# A nanobody against an outer-membrane lipoprotein carrier protein

The target, an outer-membrane lipoprotein carrier protein from Betaproteobacteria: MKLKFQILCICVAWLGHASLAFAQSNADAIESLRQFLLLTNSGRAQFTQVVSSPAKAGQTPRLKTSSGTFEFQKPQQFRFAYQKPFVQTIVADGQSLWLYDADLNQVTVRKQSQMLGQTPAALIASSGDLKALQAEFNLAADPDAEGLHWVRATPKQSDGAVQWLRVGLTAANAASQNVPVLSALEIVDGLGQTSRLNFQKFEVNVKLTSDTFQFKVPTGAQVIRP

The starting nanobody, numbered sequentially along its chain: DVQLQESGGGLVQAGGSLRLSCAASGSTFSINSMGWWRQAPGKEREFVARIFRGGNSKLADSVKGRFTISIDSAENTLALQMNRLKPEDTAVYYCFAMGLIQYWGQGTQVTVSS

Modelled complex:
């Protein structure tokens, strides 16, 4: 009777441990995103972007690579500087979004509030908290993969252009002072094209001046306000 | 976000013409410029042409005088008129748009036979 009861308790404890591990893994992904948003007020990273189009059967997927730098500062300020294959600078100053094409020396200016849902990486990085993201997205944990915690974000308002995106955060460890860090963003569009951003050398809470997010129109640039 | 759909590819004999189209849909007011890239088998991706919504354009040297790029700003429809096609123009042609992020179409095959 004691041995049969001990075996039953061990099996129940074993099943309970499995259930707790699964629940903790899901909580770890969402909690990692919450901690990143809470603990990070500014940041700087390098990025590589790979766009993969679906291949026909028997063919290798076609890949298109770009790269640049990303900087942000809460609230709602960010800078994307694409360096390859085209030089393009995108600056959000908190009120306006500036899109600069260096090759054509042309600037487009739009209200930042009208663009909020169209920059998922910048929205995620520059959001005030998890609640702000949940206003625009349904969030769910995906399984851990590639050494990252993954959060899937599905837009609440579907326009068919984006099916979903995923945010990959570095698992907290001693090297990161137990602070999660944004490591990857994956976007899947309505045609199955995947856009993957990988962030390198992510510096959290870096000291940035206000000038970083104040776009200065270059001499001779044509400015268009659509 | 933005979706790009190419059309107008096909098989044509050398010296012939094709017109490629690219329709942009979704949140298209964020698009600043559109263009075309191509990739031939076994080669690196090559710039072909780009146009800003204000009408300024740039073409690769290899296609100047043969290709014309245009955009219907009211309909966000990009076109590439390709004249005097050569076998070396054989490639997959990709529509490309620059906005808040870089957008790519799935590509359309152009094959120029001798």
């Amino acid at each position: 009777m004691k041995l049969k009861f001990q075996i039953l308790c061990i099996c129940v404890a074993w099943l309970g441990h499995a259930s707790l591990a699964f629940a903790q893994s899901n909580a770890d992904a969402i909690e990692s995103l919450r901690q990143f948003l809470l603990l990070t007020n500014s940041g700087r990273a390098q990025f590589t972007q790979v766009v993969s189009s679906p291949a026909k059967a028997g063919q290798t997927p076609r890949l298109k690579t770009s790269s640049g730098t990303f900087e942000f500062q809460k609230p709602q300020q960010f800078r994307f500087a694409y360096q390859k294959p085209f030089v393009q600078t995108i600056v959000a100053d908190g009120q306006s979004l500036w899109l600069y094409d260096a090759d054509l020396n042309q600037v487009t200016v739009r209200k930042q509030s009208q663009m909020l849902g169209q920059t998922p990486a910048a929205l995620i990085a520059s959001s005030g908290d998890l609640k702000a993201l949940q206003a625009e997205f349904n969030l769910a944990a995906d399984p851990d993969a590639e050494g990252l915690h993954w959060v899937r974000a599905t837009p609440k308002q579907s326009d068919g252009a984006v099916q979903w995106l995923r945010v990959g955060l570095t698992a907290a460890n001693a090297a990161s002072q137990n602070v999660p860090v944004l490591s990857a963003l994956e976007i899947v569009d309505g045609l199955g094209q995947t856009s993957r951003l990988n962030f390198q050398k992510f510096e959290v809470n870096v000291k940035l001046t206000s000038d970083t997010f104040q776009f200065k129109v270059p001499t001779g640039a044509q400015v268009i306000r659509p | 976000d933005v979706q790009l759909q190419e059309s107008g590819g096909g098989l044509v004999q050398a010296g012939g013409s094709l017109r490629l189209s690219c329709a942009a849909s979704g949140s298209t007011f964020s698009i600043n410029s559109m263009g075309w890239w191509r990739q031939a088998p076994g080669k690196e991706r090559e710039f072909v042409a780009r146009i800003f919504r204000g009408g300024n354009s740039k073409l690769a040297d290899s296609v100047k005088g043969r290709f014309t790029i245009s955009i219907d700003s009211a309909e966000n429809t990009l076109a590439l008129q390709m004249n005097r096609l050569k076998p070396e123009d054989t490639a997959v042609y990709y529509c490309f748009a620059m906005g808040l992020i870089q957008y790519w179409g799935q590509g359309t095959q152009v094959t120029v036979s001798s």

Every structure and binding outcome described here was predicted by computation, not measured.

Round 1. We begin with Gln102Lys in the binder's CDR3, where glutamine hydrogen-bonded to target Ser66 and packed against Tyr82. The variant was predicted to bind more weakly, so the starting design remained the parent. No reliable pose emerged, leaving the cause open.

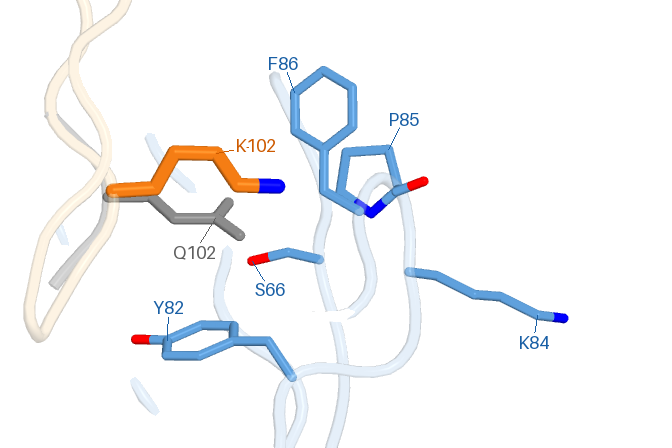
Gln102Lys laid onto the parent's pose near target Ser66 and Tyr82, with the old side chain gray, the new one orange and target residues blue. In every panel, a dashed line is a polar contact in that particular model; the discussion ignores those that don't recur across predictions.

Round 2. Ser30Thr altered a CDR1 residue resting against target Met115. The predicted effect was strongly positive, and this became the parent. Threonine kept that contact, while the binder's framework gained hydrogen bonds to the backbone of target Arg62, Lys64 and Gly190. The branched side chain may have steadied the loop, though the local contacts hardly explain so large a gain.

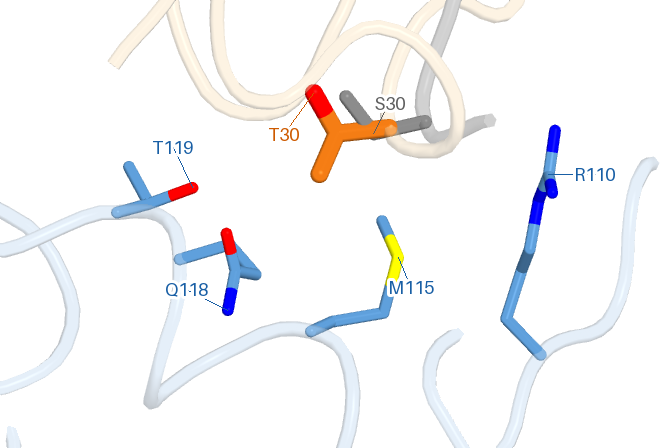
Ser30Thr beside target Met115 and Gln118.

Round 3. In CDR2, Asn56Val replaced a hydrogen-bond partner of target Gln106 and Gln222. Predicted binding was essentially unchanged, and the parent stayed. Valine lost the bonds but still packed against Gln106, suggesting that they contributed little.

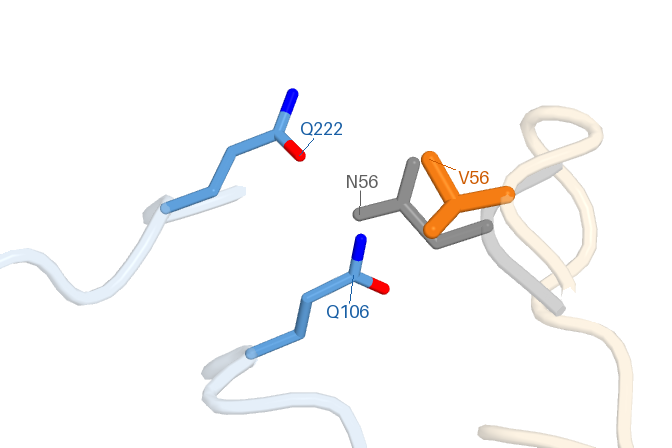
Asn56Val with target Gln106 and Gln222.

Round 4. Thr30Asp came with Met98Leu in CDR3; the old residues touched target Met115 and Gln88, respectively. The pair was predicted to impair binding and was dropped. Aspartate stayed against Met115, while leucine lay on target Phe86 instead. A charge beside a greasy methionine could be costly, as could the leucine's different reach.

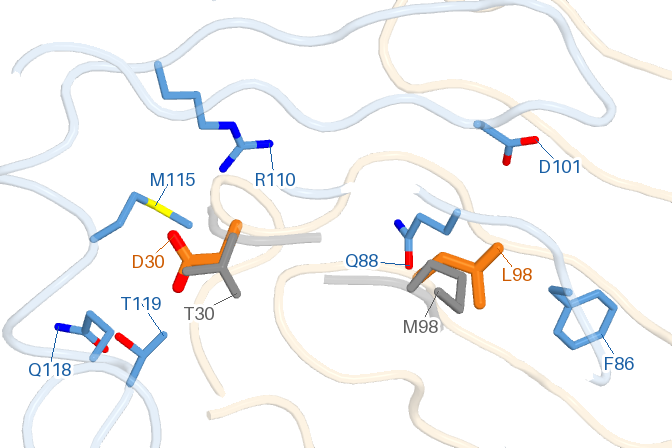
Thr30Asp and Met98Leu with target Met115, Phe86 and Gln88.

Round 5. Next came Phe29Pro and Tyr103Trp. The binder's Phe29 packed against target Gln114, Met115 and Gln118 and made a backbone hydrogen bond to Arg110; its Tyr103 only grazed target Thr119. This much poorer predicted binder was discarded. Its pose was uncertain, but proline may have distorted CDR1, or tryptophan may have been too bulky.

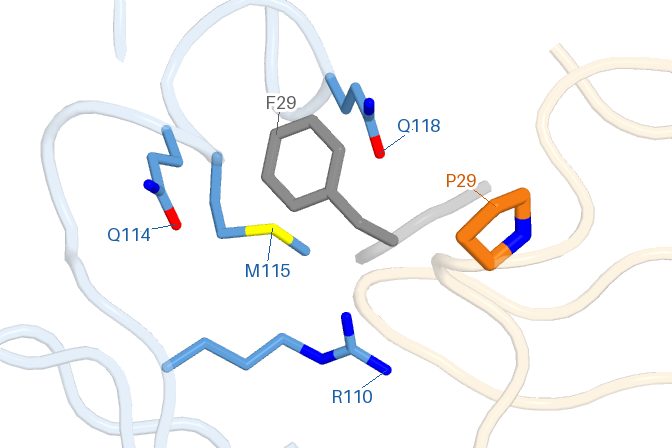
Phe29Pro near target Arg110, Gln114, Met115 and Gln118.

Round 6. Gln102Arg returned to the binder glutamine that bonded to target Ser66, packed against Tyr82 and used its backbone to bond to Gln49 and Tyr82. The change was predicted to weaken binding greatly and was not kept. As with lysine, there was no dependable pose; this parent seemed to accommodate a long, positive side chain poorly here.

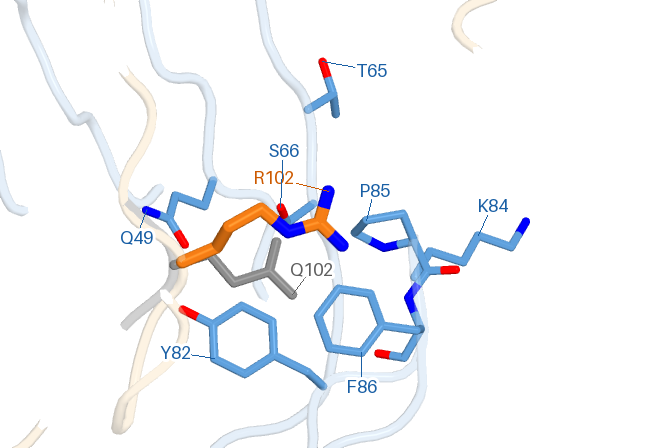
Gln102Arg laid onto the parent's pose near target Gln49, Ser66 and Tyr82.

Round 7. Leu100Ile and Tyr103Leu changed CDR3, where Leu100 packed against target Leu97 and Thr119, and Tyr103 brushed Thr119. The predicted effect was strongly negative, and the parent stood. Isoleucine branches nearer the backbone and might fit badly, but with paired changes and no trustworthy pose, that remains a guess.

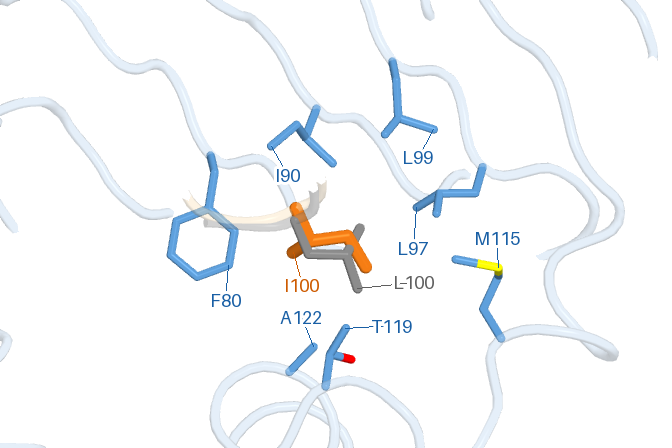
Leu100Ile near target Leu97 and Thr119.

Round 8. Arg50Pro removed a CDR2 arginine that formed salt bridges with target Asp101 and Asp103 and lay against Phe86. The predicted effect was neutral, so the parent was retained. Proline packed against target Leu104, and the binder's Trp104 gained contact with target Phe86. The salt bridges were apparently dispensable, perhaps offset by this packing.

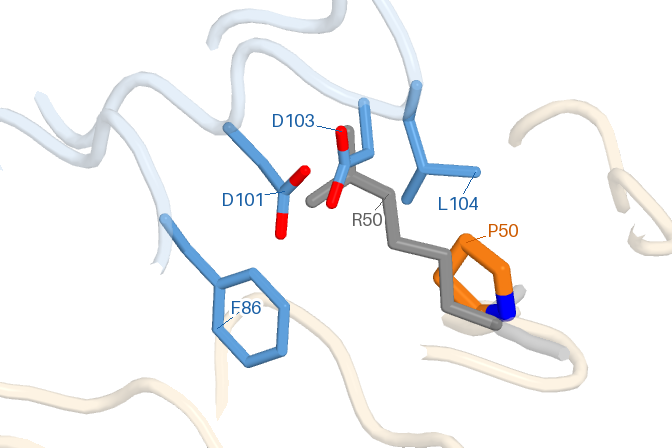
Arg50Pro among target Phe86, Asp101, Asp103 and Leu104.

Round 9. Phe29Lys, Thr30Val and Ser33Glu arrived together in CDR1. Phe29 and Thr30 both rested on target Met115, while Ser33 lightly touched Asp101. Predicted binding held level, and none was kept. Lysine retained only the backbone bond to target Arg110, valine packed against Met115 and Gln118, and glutamate bonded to Gln88 but sat near the like-charged Asp101. Gains and losses may have cancelled.

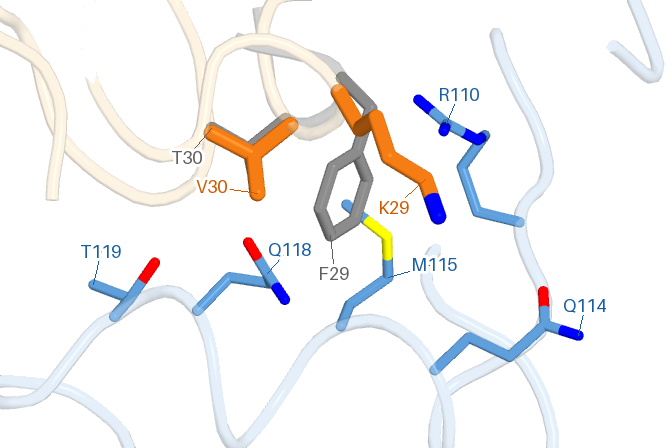
Phe29Lys and Thr30Val with target Arg110, Met115 and Gln118.

Round 10. Asn32Asp in CDR1 and Phe52His in CDR2 were combined with Gln102Arg. Asn32 touched target Leu99 and bonded to Thr108, Phe52 packed against target Asp101, Leu104 and Gln106, and Gln102 held Ser66 and Tyr82. The variant was predicted to bind more tightly and became the parent. In a shifted pose, aspartate formed a salt bridge with target Arg110, histidine bonded to Gln106 and reached Ile224, and arginine added a bond to Gln88. Since arginine alone had been harmful, its companions or the new pose probably let it fit.

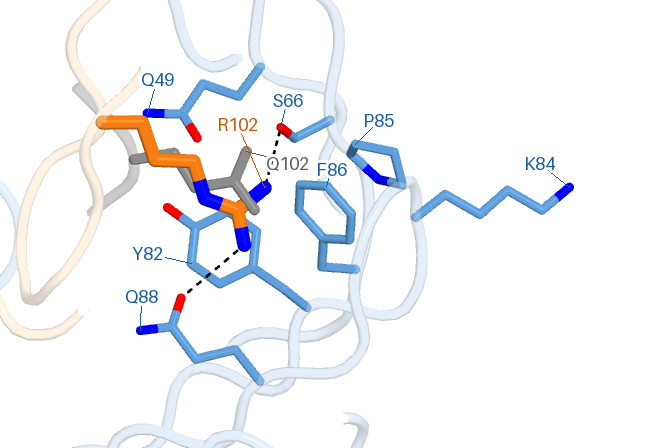
Gln102Arg with target Ser66, Tyr82 and Gln88.

Round 11. Asp32Asn was joined by Gly55Asn and Ser57Gly in CDR2. Asp32 paired with target Arg110, Gly55 bonded through its backbone to target Gln106, and Ser57 skimmed target Leu104. Together they were predicted to impair binding severely and were rejected. The pose moved, asparagine 32 kept target Thr108 without the salt bridge, and neither CDR2 replacement made a lasting contact. Lost charge or an altered loop shape could be responsible.

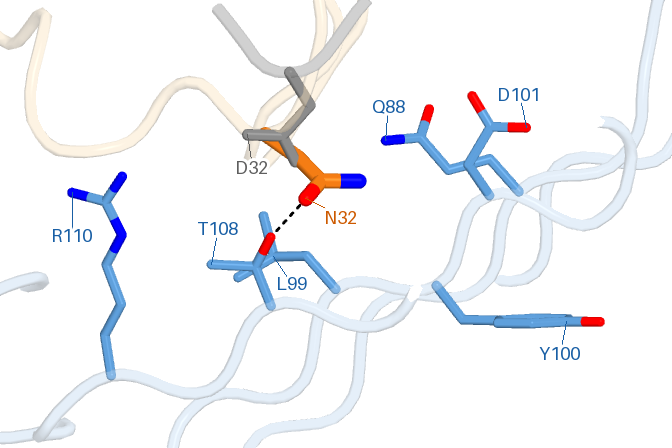
Asp32Asn near target Thr108 and Arg110.

Round 12. We then had Phe29Glu, Asp32Glu and Phe96Gly. The binder's Phe29 contacted target Met115 and Arg110, Asp32 held Thr108 and Arg110, and Phe96 in CDR3 lay on target Phe86. The result, a poorer predicted binder, was set aside. Glutamate 32 preserved the salt bridge, but glutamate 29 scarcely met the target and glycine lost Phe86, so missing aromatic packing is a plausible cause.

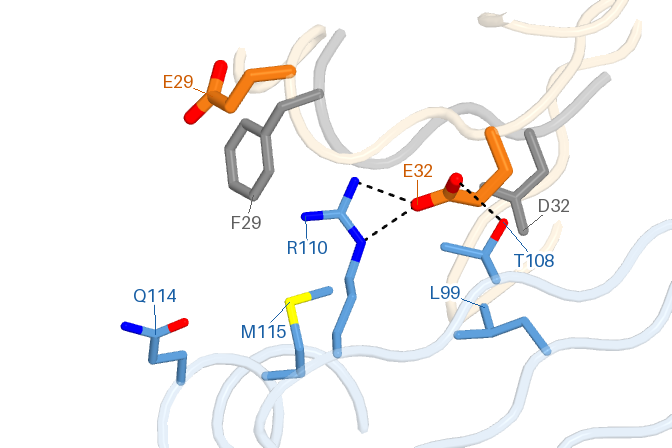
Phe29Glu and Asp32Glu with target Thr108, Arg110 and Met115.

Round 13. Arg53Leu and Asn56Val in CDR2 accompanied Met98Phe. Arg53 lay against target Ile224, Asn56 bonded to target Leu104 and Gln106, and Met98 packed against Phe86 and Gln88. The set was predicted to strengthen binding and became the parent. As the pose shifted, phenylalanine settled against target Tyr82, Gln88 and Ile90, leucine made only light contacts, and valine rested on Gln106; the binder's Asp32 lost its salt bridge. The ring may have filled that largely hydrophobic patch better, and removing a positive charge near target Arg110 may also have helped.

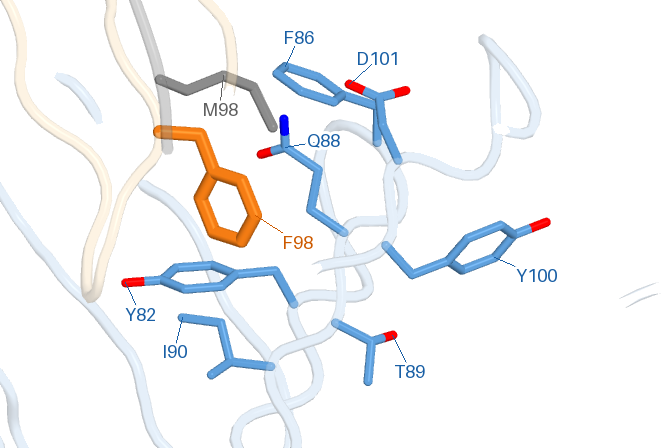
Met98Phe with target Tyr82, Phe86, Gln88 and Ile90.

Round 14. Leu100Ala shortened a binder side chain that packed against target Met115 and Thr119. The predicted effect was negative, and the leucine stayed. Alanine only brushed these residues and nearby Ile90, Leu97 and Leu99, probably leaving a hydrophobic pocket underfilled.

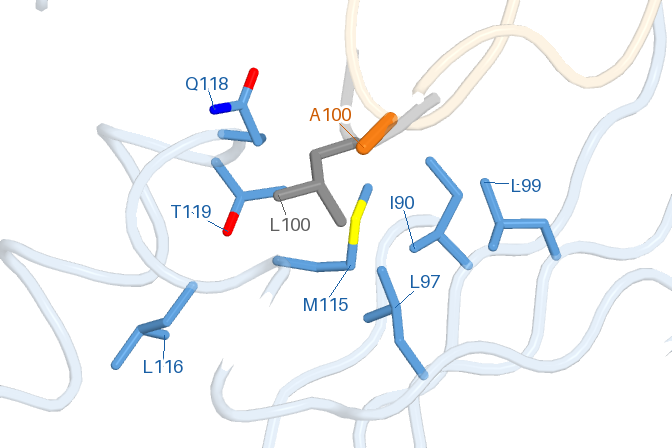
Leu100Ala among target Ile90, Leu97, Leu99, Met115 and Thr119.

Round 15. Arg50Lys was paired with Gly99Ala in CDR3. The arginine bridged to target Asp101 and Asp103 and touched Phe86, while the glycine grazed target Ile90 and Leu99. This was a better predicted binder and became the parent. Lysine kept the salt bridges and packed against target Asp103 and Leu104. Alanine made no persistent contact but may have stiffened the loop, as the binder's neighboring Leu100 now reached target Ile90.

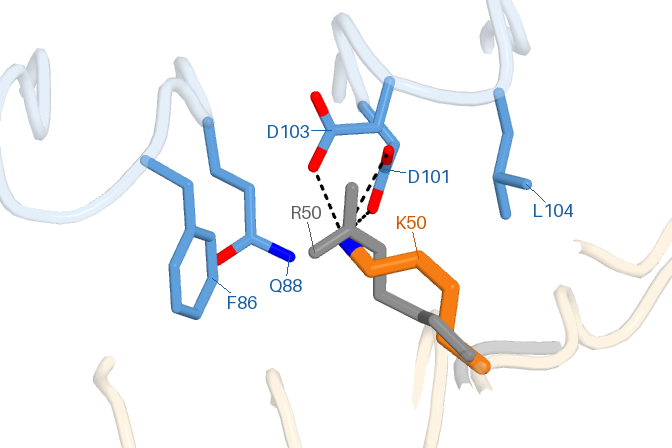
Arg50Lys with target Asp101, Asp103 and Leu104.

Round 16. Gly26Ser, Phe96Gly and Ile101Met followed. The binder's Gly26 lay lightly against target Asp159 and Ala161, Phe96 packed on Phe86, and Ile101 just reached target Tyr82 and Ile187, among others. The variant was predicted to bind far more weakly and was dropped. Methionine packed against Ile187, but the other replacements lost touch, the pose shifted, and CDR1 gave up hydrogen bonds to target Asp159 and Arg110. Removing the Phe96 ring was again a suspect, though it was never tested alone.

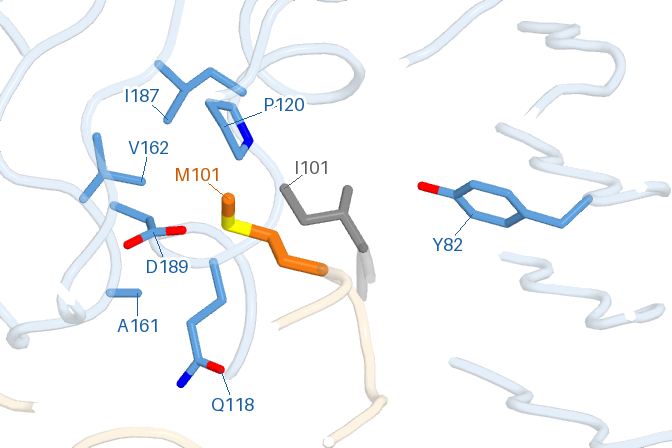
Ile101Met near target Tyr82 and Ile187.

Round 17. Asp32Asn and Arg102Gln restored two starting residues. Asp32 contacted target Leu99 and Thr108, while Arg102 bonded to target Ser66, Gln88 and the backbone of Lys84 and Phe86. The reversal was predicted to weaken binding sharply and was not adopted. Asparagine matched aspartate's contacts, but glutamine lost the bonds to Gln88, Lys84 and Phe86, suggesting that arginine's reach had come to matter.

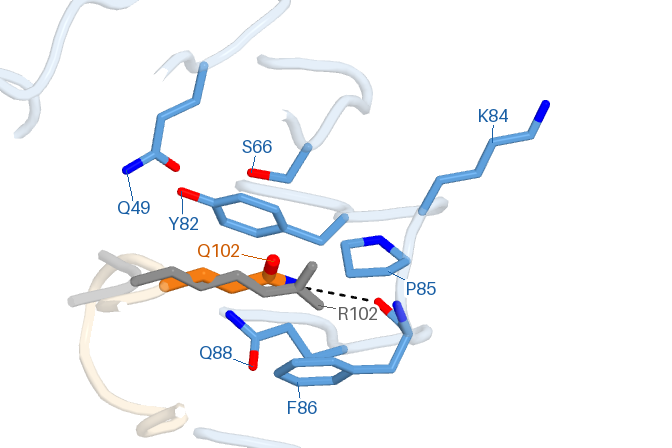
Arg102Gln with target Ser66, Lys84, Phe86 and Gln88.

Round 18. Ile31Gln changed a CDR1 residue at the edge of target Arg110, and Phe98Leu replaced the ring against target Tyr82, Gln88 and Ile90. The predicted effect was heavily negative, so the parent remained. Glutamine stayed peripheral, leucine packed only on target Phe86, and the shifted pose brought the binder's Asp32 near the like-charged target Asp101. Leucine probably could not fill the ring's space.

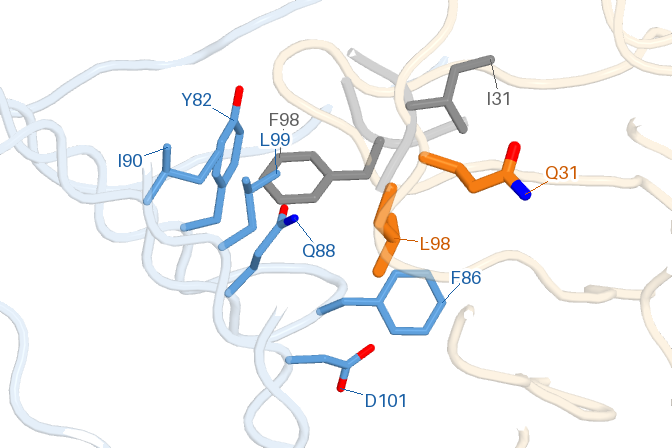
Ile31Gln and Phe98Leu with target Tyr82, Phe86, Gln88 and Ile90.

The best design came from round 15 and was predicted to bind far more tightly than the start, with a confidently modelled interface. It carried Ser30Thr, Asn32Asp, Arg50Lys, Phe52His, Arg53Leu, Asn56Val, Met98Phe, Gly99Ala and Gln102Arg.

Its sequence: DVQLQESGGGLVQAGGSLRLSCAASGSTFTIDSMGWWRQAPGKEREFVAKIHLGGVSKLADSVKGRFTISIDSAENTLALQMNRLKPEDTAVYYCFAFALIRYWGQGTQVTVSS

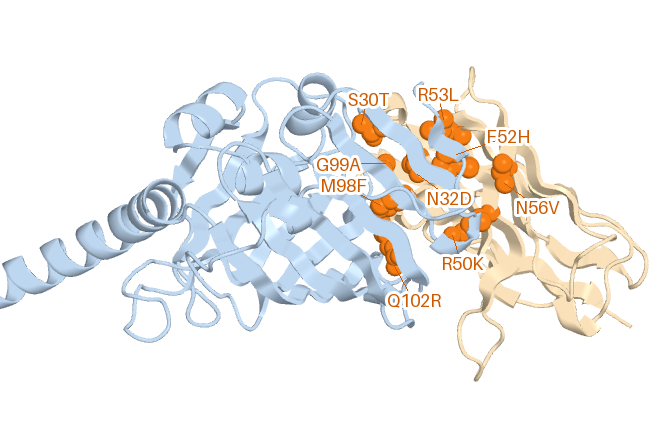
The final complex, with the target pale blue, the binder pale orange and side chains that differ from the start as orange spheres.

So what does this target want? The predictions favor a hydrophobic CDR3 core: Phe96 on target Phe86, Phe98 against Tyr82 and Ile90, and Leu100 against Ile90, Met115 and Thr119. They favor a small, branched residue at binder position 30 beside target Met115, where threonine gave the only isolated gain. The binder's framework contributes too, with Trp104 on target Val51 and Lys64.

Around that core, the predictions favor Arg102 reaching target Gln88 and the nearby backbone, but only in company: it arrived with Asp32 and His52, which ended up bonded to target Thr108. Lys50 suits the acidic target Asp101 and Asp103, although salt bridges alone were a poor guide to predicted binding, and binder position 56 tolerated valine.

The predictions argue against shrinking Leu100 or putting lysine or arginine alone at binder position 102. More tentatively, because these came with other changes, they disfavor glycine at 96, leucine at 98, proline at 29, aspartate at 30 and a return to asparagine at 32.